Student: The target is an anti-sigma factor antagonist from Actinomycetes, with this sequence: MKLLVVDREVHPTAVIVRAKGELDSNTIGELTSHLAAALDDAGNLATRLVIIDLQALTYFGSAGLNALLDCHQQGREAGTTVRLVADNPLVVRPIEVTNLDSALELYPGLSDALEGREGQQPG

The starting minibinder is: SPLEFTEEFLERFIRKMREILRNPDILEEGFGEMARALGMTPAEALLRFRRDMVPIIREQIERQRRQ

This is the structural model for those sequences.
Amino acid sequence: MKLLVVDREVHPTAVIVRAKGELDSNTIGELTSHLAAALDDAGNLATRLVIIDLQALTYFGSAGLNALLDCHQQGREAGTTVRLVADNPLVVRPIEVTNLDSALELYPGLSDALEGREGQQPG
Amino acid sequence: SPLEFTEEFLERFIRKMREILRNPDILEEGFGEMARALGMTPAEALLRFRRDMVPIIREQIERQRRQ
């Protein structure tokens, strides 16, 4: 039984990476491999958009947050936007109360992340 | 408006963690689910999160300075 399952889909408007299960220091390698590939794939899209869908996570630790920050920064360096989809309190609450959401773009659902209505830069 | 990791950001992060420790409602809101998943108190979960995140934020500061 796998503790973490990651899948990556290339769509015309975004590369979507979905993670299901427990994300910790033991499982993080599967996610980071897919994120690196997603950044490469997104460089070939006009949108240059990666969406990381965390809605199916059952556990999320600091290793997971580190990987997301690295991916976001690598995206910035490459001109690729990285958006996060999360509604699970295990993921959302530590980010919100510590103001780490100022460094990450969080969306409550996939359609929100695709449209970019939340997490856009404040004018 | 780009937000970058800076020493000032790290200082604010640490100060925010201290403020959360002083406010039980925010502590439970922010770290209650994590605490239950890890089998510890919300304060213990917050302190573990701080221990782990400070080096991570410092690495991001260093990475941004090398660009």
């Amino acid at each position: 039984m796998k503790l973490l399952v990651v899948d990556r889909e290339v769509h015309p408007t975004a590369v979507i990476v979905r993670a299901k299960g427990e994300l910790d220091s033991n499982t993080i390698g599967e996610l980071t491999s897919h994120l690196a590939a997603a950044l490469d794939d997104a460089g070939n899209l006009a949108t240059r958009l990666v969406i990381i869908d965390l809605q199916a996570l059952t556990y999320f630790g600091s290793a997971g947050l580190n990987a997301l920050l690295d991916c976001h920064q690598q995206g910035r360096e490459a001109g690729t936007t990285v958006r996060l989809v999360a509604d699970n309190p295990l993921v959302v609450r530590p980010i919100e109360v510590t103001n780490l959401d100022s460094a990450l773009e969080l969306y409550p659902g996939l359609s929100d992340a695709l449209e970019g209505r939340e997490g856009q830069q404040p004018g | 408006s780009p937000l970058e990791f800076t020493e000032e950001f790290l200082e604010r992060f640490i100060r925010k963690m201290r403020e959360i420790l002083r406010n039980p409602d925010i502590l439970e809101e922010g770290f209650g689910e994590m605490a239950r998943a890890l089998g510890m108190t919300p304060a213990e979960a917050l302190l573990r999160f701080r221990r782990d995140m400070v080096p991570i934020i410092r690495e991001q500061i260093e990475r941004q300075r090398r660009q």

Where do they meet?

Tutor: The binder's three helices cover a largely nonpolar patch that includes target L65, L69, P94, V97, T98 and L100. Helix 3 also runs along the target's polar S62, N66 and D70, while the binder's opening loop lies by target R76, S102 and A103. However plausible they sound, all structures and binding effects here are predictions, not measurements. Each round is compared with the reference, the best design so far.

Student: Rate F9K+M17A: helps, hurts, or neutral?

Tutor: It hurts predicted binding badly. In the reference, binder F9 and M17, both in helix 1, rest against target L100 and T98 respectively. The variant has no reliable modelled position. Adding a charge and shortening a nonpolar side chain could each spoil this face, so the blame can't be divided.

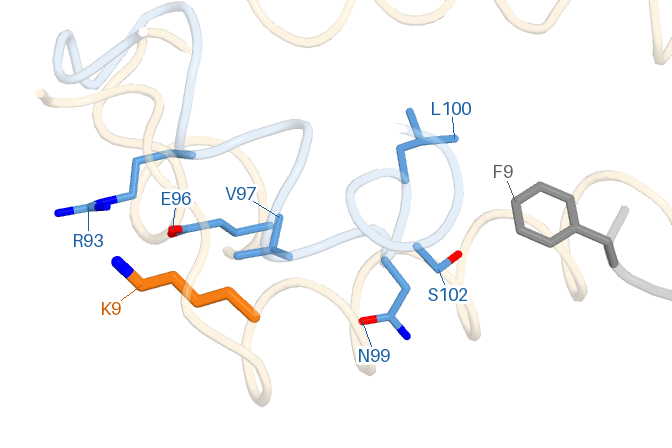
F9K laid onto the earlier pose, with the old side chain gray, the new one orange, and target residues including V97, N99 and L100 blue. Here and below, any dashes link polar atoms that lie close in one sampled model; the text counts only contacts that most of the models share.

Student: What's the binding outcome of Q60I?

Tutor: A predicted reduction. Binder Q60, in helix 3, touches target L69 and hydrogen-bonds to target D70. The variant's placement is uncertain, but an isoleucine side chain cannot make that bond, which may explain the loss.

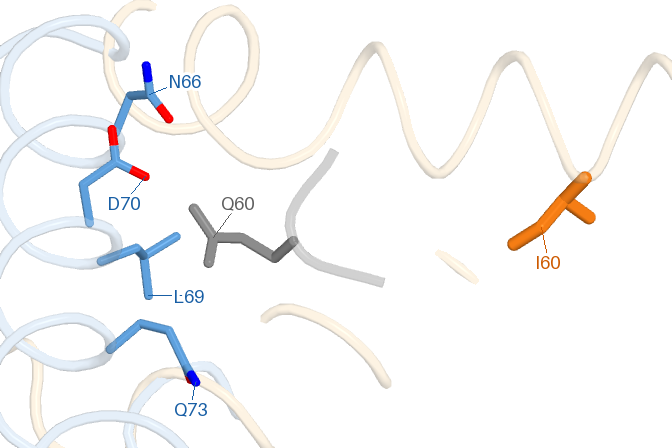
Q60I laid onto the earlier pose, beside target N66, L69, D70 and Q73.

Student: Real talk, is I26F+M34D bad news for binding?

Tutor: Yes, predicted binding suffers greatly. In helix 2, binder I26 meets target V97 and binder M34 meets target P94. No trustworthy arrangement emerges for the variant. Aspartate beside a nonpolar proline ring is probably costly, though crowding by the phenylalanine could also contribute.

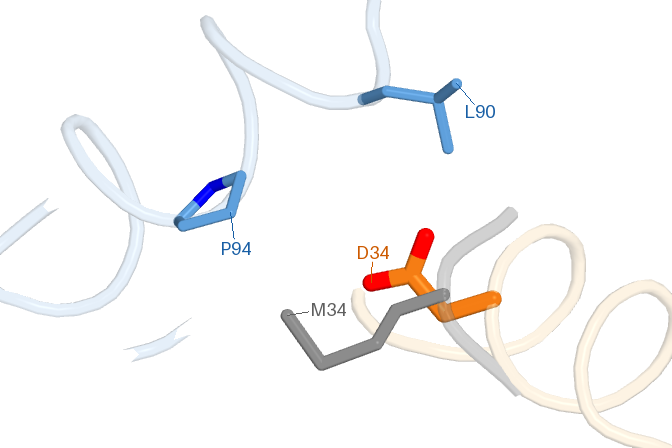
M34D with target L90 and P94.

Student: Does I20V+F49W help, hurt, or come out neutral?

Tutor: It comes out neutral in the prediction, so the start remains the reference. Shortening binder I20 removes its steady contact with target V97. In helix 3, W49 keeps the phenylalanine's contacts with target L65 and P94, but trades target L100 for G61 and S62. Both mutations may be harmless, or their effects may cancel.

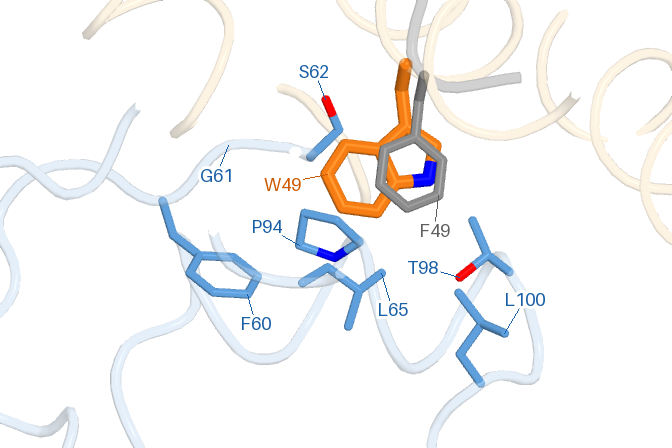
F49W among target G61, S62, L65, P94 and L100.

Student: What does M34Y do to binding?

Tutor: No meaningful shift is predicted. The tyrosine gives up methionine's contact with target P94 and only grazes target F60, G61 and L90. Elsewhere, binder E29 gains a salt bridge to target R93 and binder F49 reaches target T98, perhaps compensating.

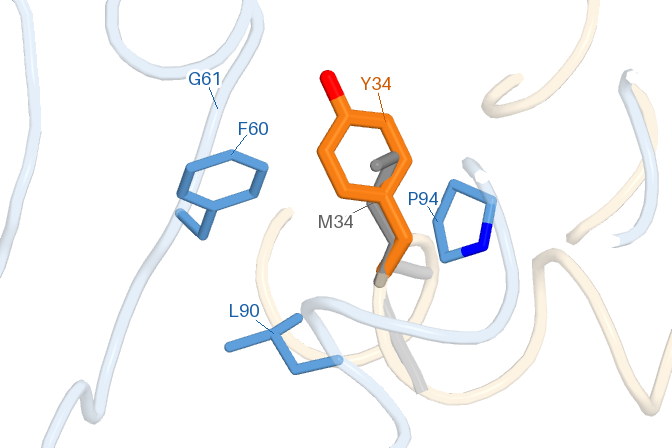
M34Y near target F60, G61, L90 and P94.

Student: Is D52N bad news?

Tutor: Yes, computed binding suffers. Binder D52, in helix 3, lies against target S62 and hydrogen-bonds to it. Neutral asparagine may accept that bond less strongly than a carboxylate does, but the variant can't be placed well enough to check.

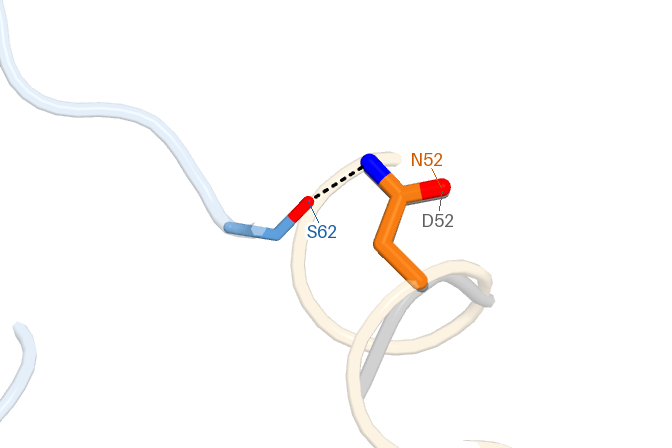
D52N beside target S62.

Student: How would you rate F5V?

Tutor: It hurts predicted binding. Binder F5 reaches from the opening loop to target L69 and A103. Valine is also nonpolar but probably too short to span them, although the variant's own contacts are unresolved.

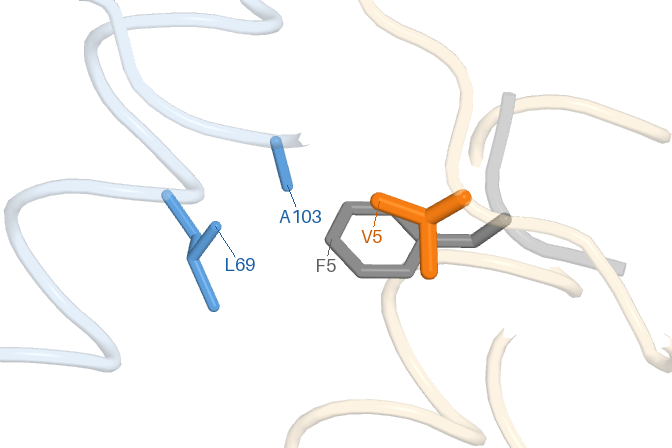
F5V with target L69 and A103.

Student: What's the binding outcome of Q60K?

Tutor: A large predicted improvement, and this becomes the reference. Binder K60 still lies against target L69, replaces glutamine's hydrogen bond to target D70 with a salt bridge, and adds a hydrogen bond to target N66. Lysine seems well matched here, with a carbon chain for the leucine and a positive tip for the polar neighbours. Binder M53 also gains target S62, while the opening loop loses contacts, including its backbone hydrogen bond to target R76.

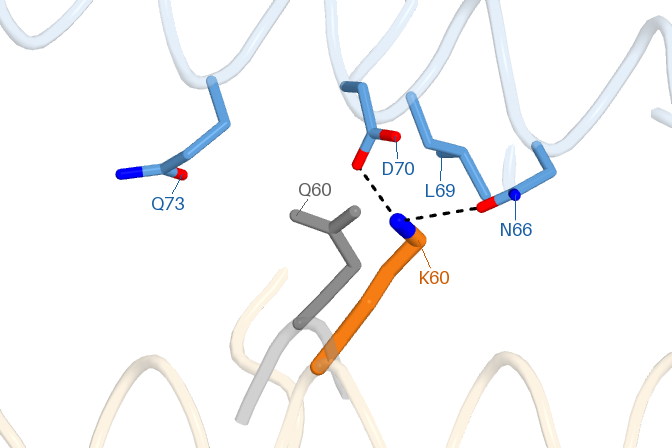
Q60K with target N66, L69, D70 and Q73.

Student: Frankly, is L3F bad news for binding?

Tutor: No, good news: predicted binding rises, and L3F joins Q60K in the reference. Binder L3 rests on target A103. Phenylalanine keeps that contact, adds target S102, and restores the backbone hydrogen bond to target R76. The broader ring may seat the loop more firmly. Binder F49 also picks up target L100.

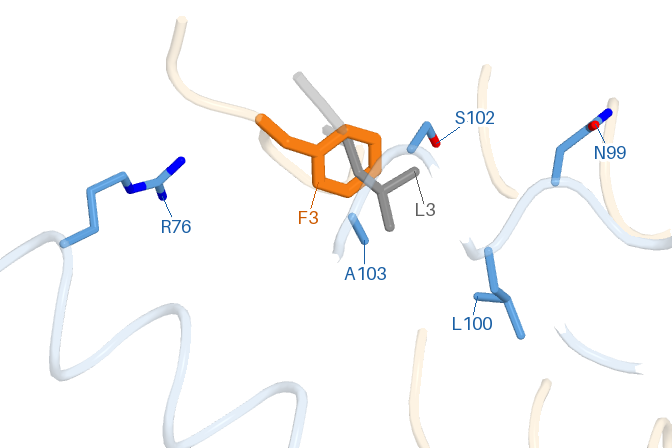
L3F near target R76, L100, S102 and A103.

Student: Rate F31H+I56Y: helps, hurts, or neutral?

Tutor: It hurts severely in the prediction. Binder F31, in helix 2, covers target P94 and T98, whereas the more polar histidine just brushes target V97. In helix 3, binder I56 touches target N66; tyrosine extends to target L69 and D70 and adds hydrogen bonds. Meanwhile, binder K60 loses its hold on target N66 and L69. New contacts can evidently come at a neighbour's expense, though either mutation could drive the loss.

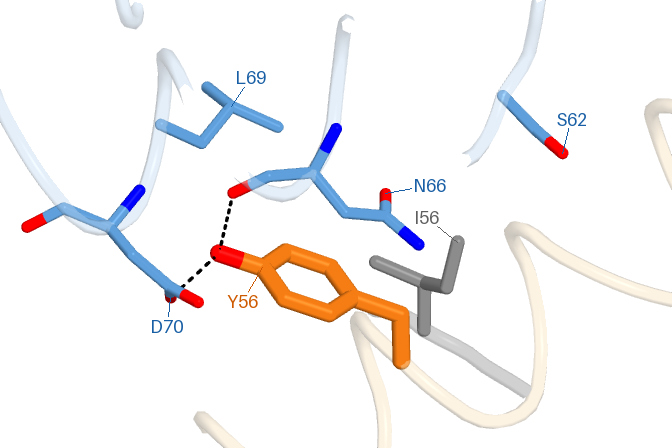
I56Y with target S62, N66, L69 and D70.

Student: What happens to binding with D52L?

Tutor: A large reduction is predicted. Leucine still touches target S62 but loses aspartate's hydrogen bond, and a new one between binder Q67 and target E77 doesn't rescue the design. That suggests the serine prefers a polar partner at binder position 52.

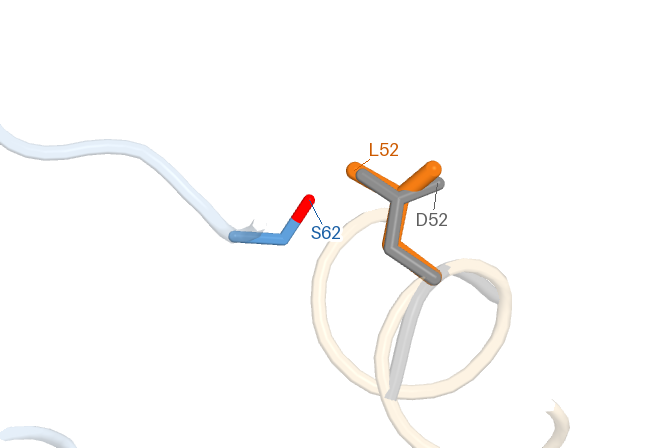
D52L beside target S62.

Student: Is K16D bad news for binding?

Tutor: No, the prediction is neutral news, and the reference stands. Binder K16, in helix 1, leans on target V97, while the shorter aspartate only skims target N99. Binder F5 gains target L100. A positive charge at position 16 appears dispensable in this design.

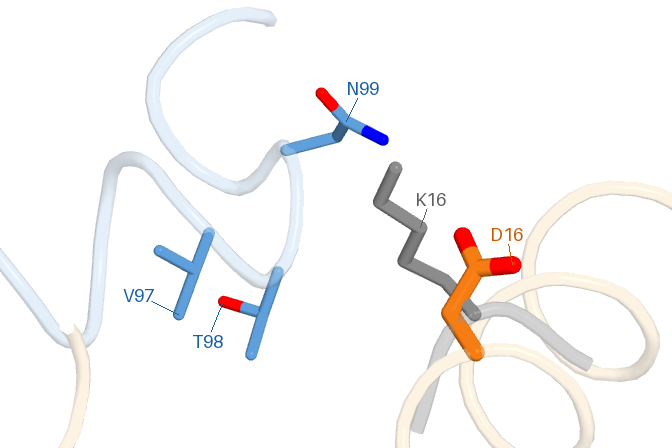
K16D near target V97, T98 and N99.

Student: Does M53L help, hurt, or neither?

Tutor: It hurts computed binding. Either side chain reaches from helix 3 to target S62 and L65, and binder F31 even gains target V97, so the contacts don't explain the drop. Flexible methionine may simply fit better than branched leucine.

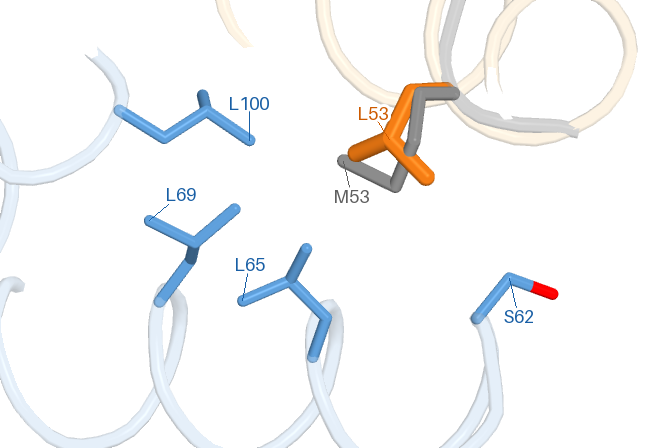
M53L among target S62, L65, L69 and L100.

Student: What's the binding outcome of F13M+I20A?

Tutor: A large predicted improvement, so both mutations enter the reference. Binder F13 touches target T98 and L100, and methionine keeps only T98. Binder A20 meets target V97, as isoleucine does. Around them, binder F5 moves from target L69 to L100, binder F9 gains target N99, and binder K16 hydrogen-bonds to the backbone of target E96. Helix 2 gives up contacts with target T98 and P89. Slimmer side chains may let helix 1 settle better, but neither mutation can take the credit alone.

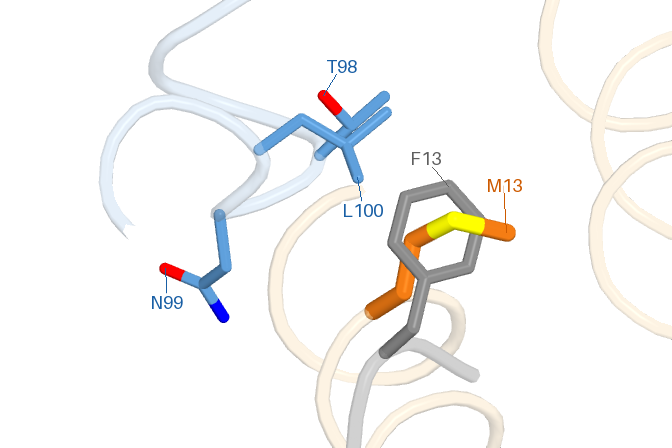
F13M with target T98, N99 and L100.

Student: Real talk, is E33P bad news?

Tutor: No, it's predicted to be neutral and isn't carried forward. Binder E33 has only glancing contact with target T58, Y59 and L90, while proline sits against that leucine. The added packing might offset proline's usual cost in a helix.

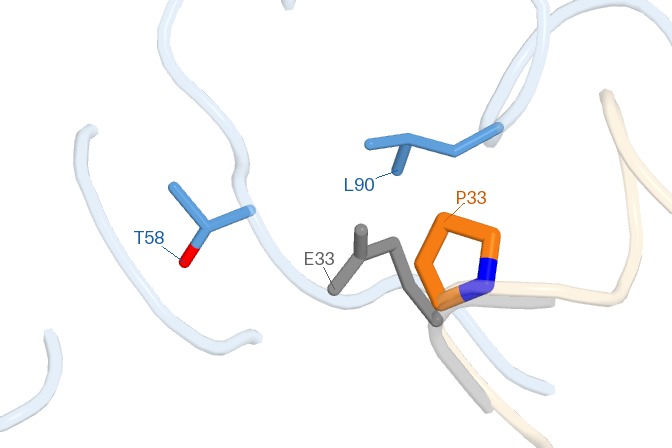
E33P near target T58 and L90.

Student: How does A43E rate?

Tutor: It hurts predicted binding. Neither alanine nor glutamate at this helix 3 position keeps in touch with the target, so direct contacts offer no explanation. An effect on the binder's own fold or charge is possible.

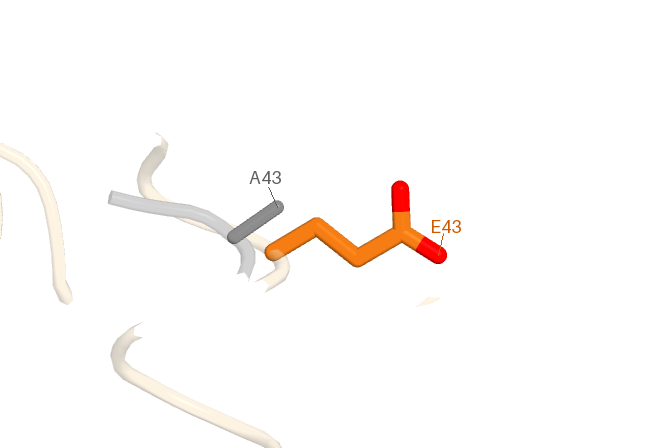
A43E, with no target residue close enough to draw.

Student: What's the outcome of D52N+R63V?

Tutor: No meaningful shift in predicted binding. In this reference, binder D52 hardly reaches target S62, and the same goes for asparagine. Binder R63 only brushes target D70, and valine makes no lasting contact. D52N alone hurts in the starting design, where aspartate has a hydrogen bond at stake, so its cost may depend on that bond. Compensation by R63V can't be excluded.

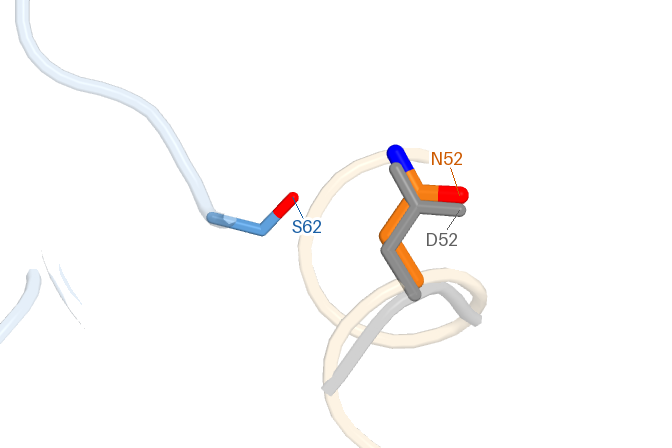
D52N with target S62.

Student: Is P2W bad news for binding?

Tutor: No, computed binding stays about the same, and the reference keeps proline. Near the binder's tip, tryptophan turns a faint touch on target R76 into firmer packing. This peripheral contact apparently adds little.

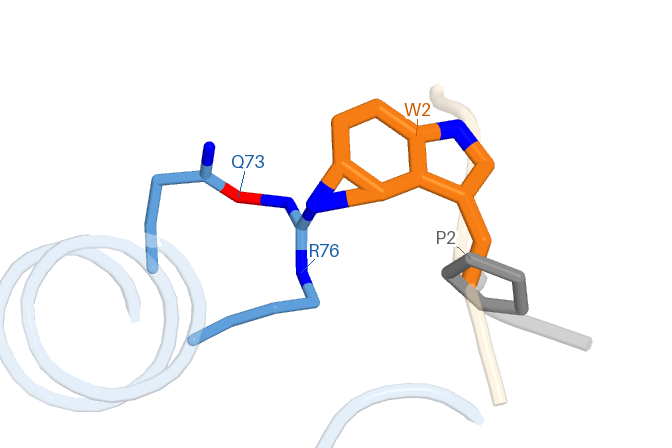
P2W beside target Q73 and R76.

Student: Rate M17L+K60R: helps, hurts, or neutral?

Tutor: It hurts predicted binding greatly. Binder L17 retains methionine's contacts with target V97 and T98. Binder R60 retains lysine's with target N66, L69 and D70, adding a hydrogen bond to the N66 backbone. Binder D52 closes on target S62, while binder A20 loses target V97. These small differences hardly explain so large a drop; the altered shape of either side chain could be responsible.

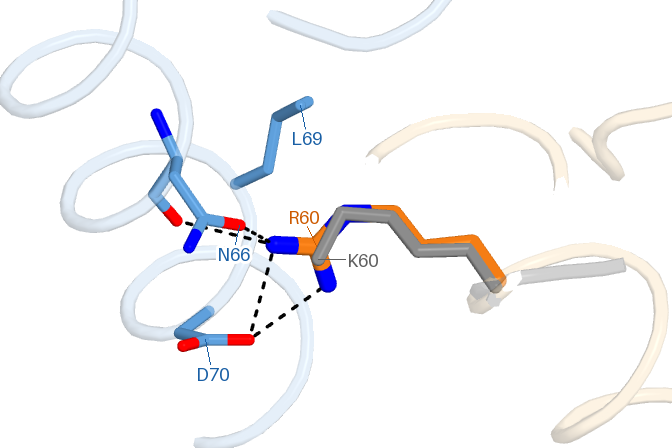
K60R with target N66, L69 and D70.

Student: Which design is best overall?

Tutor: The one carrying L3F+F13M+I20A+Q60K, which has a confidently modelled interface and is predicted to bind far better than the start: SPFEFTEEFLERMIRKMREALRNPDILEEGFGEMARALGMTPAEALLRFRRDMVPIIREKIERQRRQ

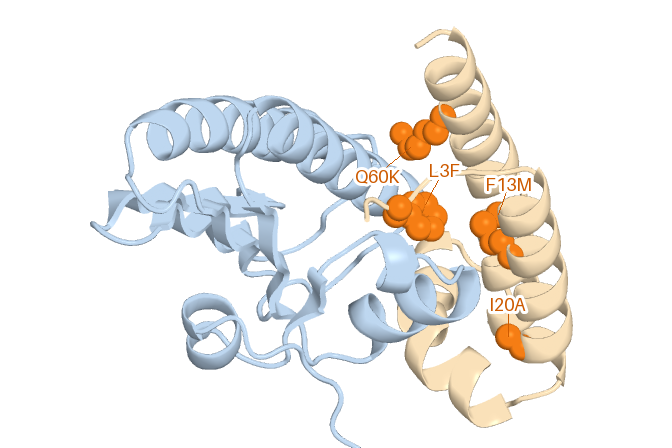
The final complex, with the target pale blue, the binder pale orange, and side chains that differ from the start as orange spheres.

Student: So what does this target want from a binder?

Tutor: The predictions favor a closely fitted nonpolar face with well-placed polar partners at its edge. The clearest single preferences are lysine at binder position 60, serving target N66, L69 and D70, and phenylalanine at position 3, against target S102 and A103. They also favor phenylalanine over valine at position 5, and methionine over leucine at 53, beside target S62 and L65.

Along target V97 to L100, the favored helix 1 combines F9 and M17 with the slimmer pair M13 and A20, while binder F31 and F49 cover target P94 and binder I56 meets target S62 and N66. Evidence for these positions comes from paired mutations, so their individual needs are less certain.

The predictions argue against isoleucine at binder position 60, glutamate at 43, and replacing D52 where it hydrogen-bonds to target S62. More tentatively, they discourage charged or polar groups on the nonpolar face, bulk that crowds binder K60, and seemingly conservative swaps such as M17L+K60R. On this surface, fit appears to count for more than added contacts.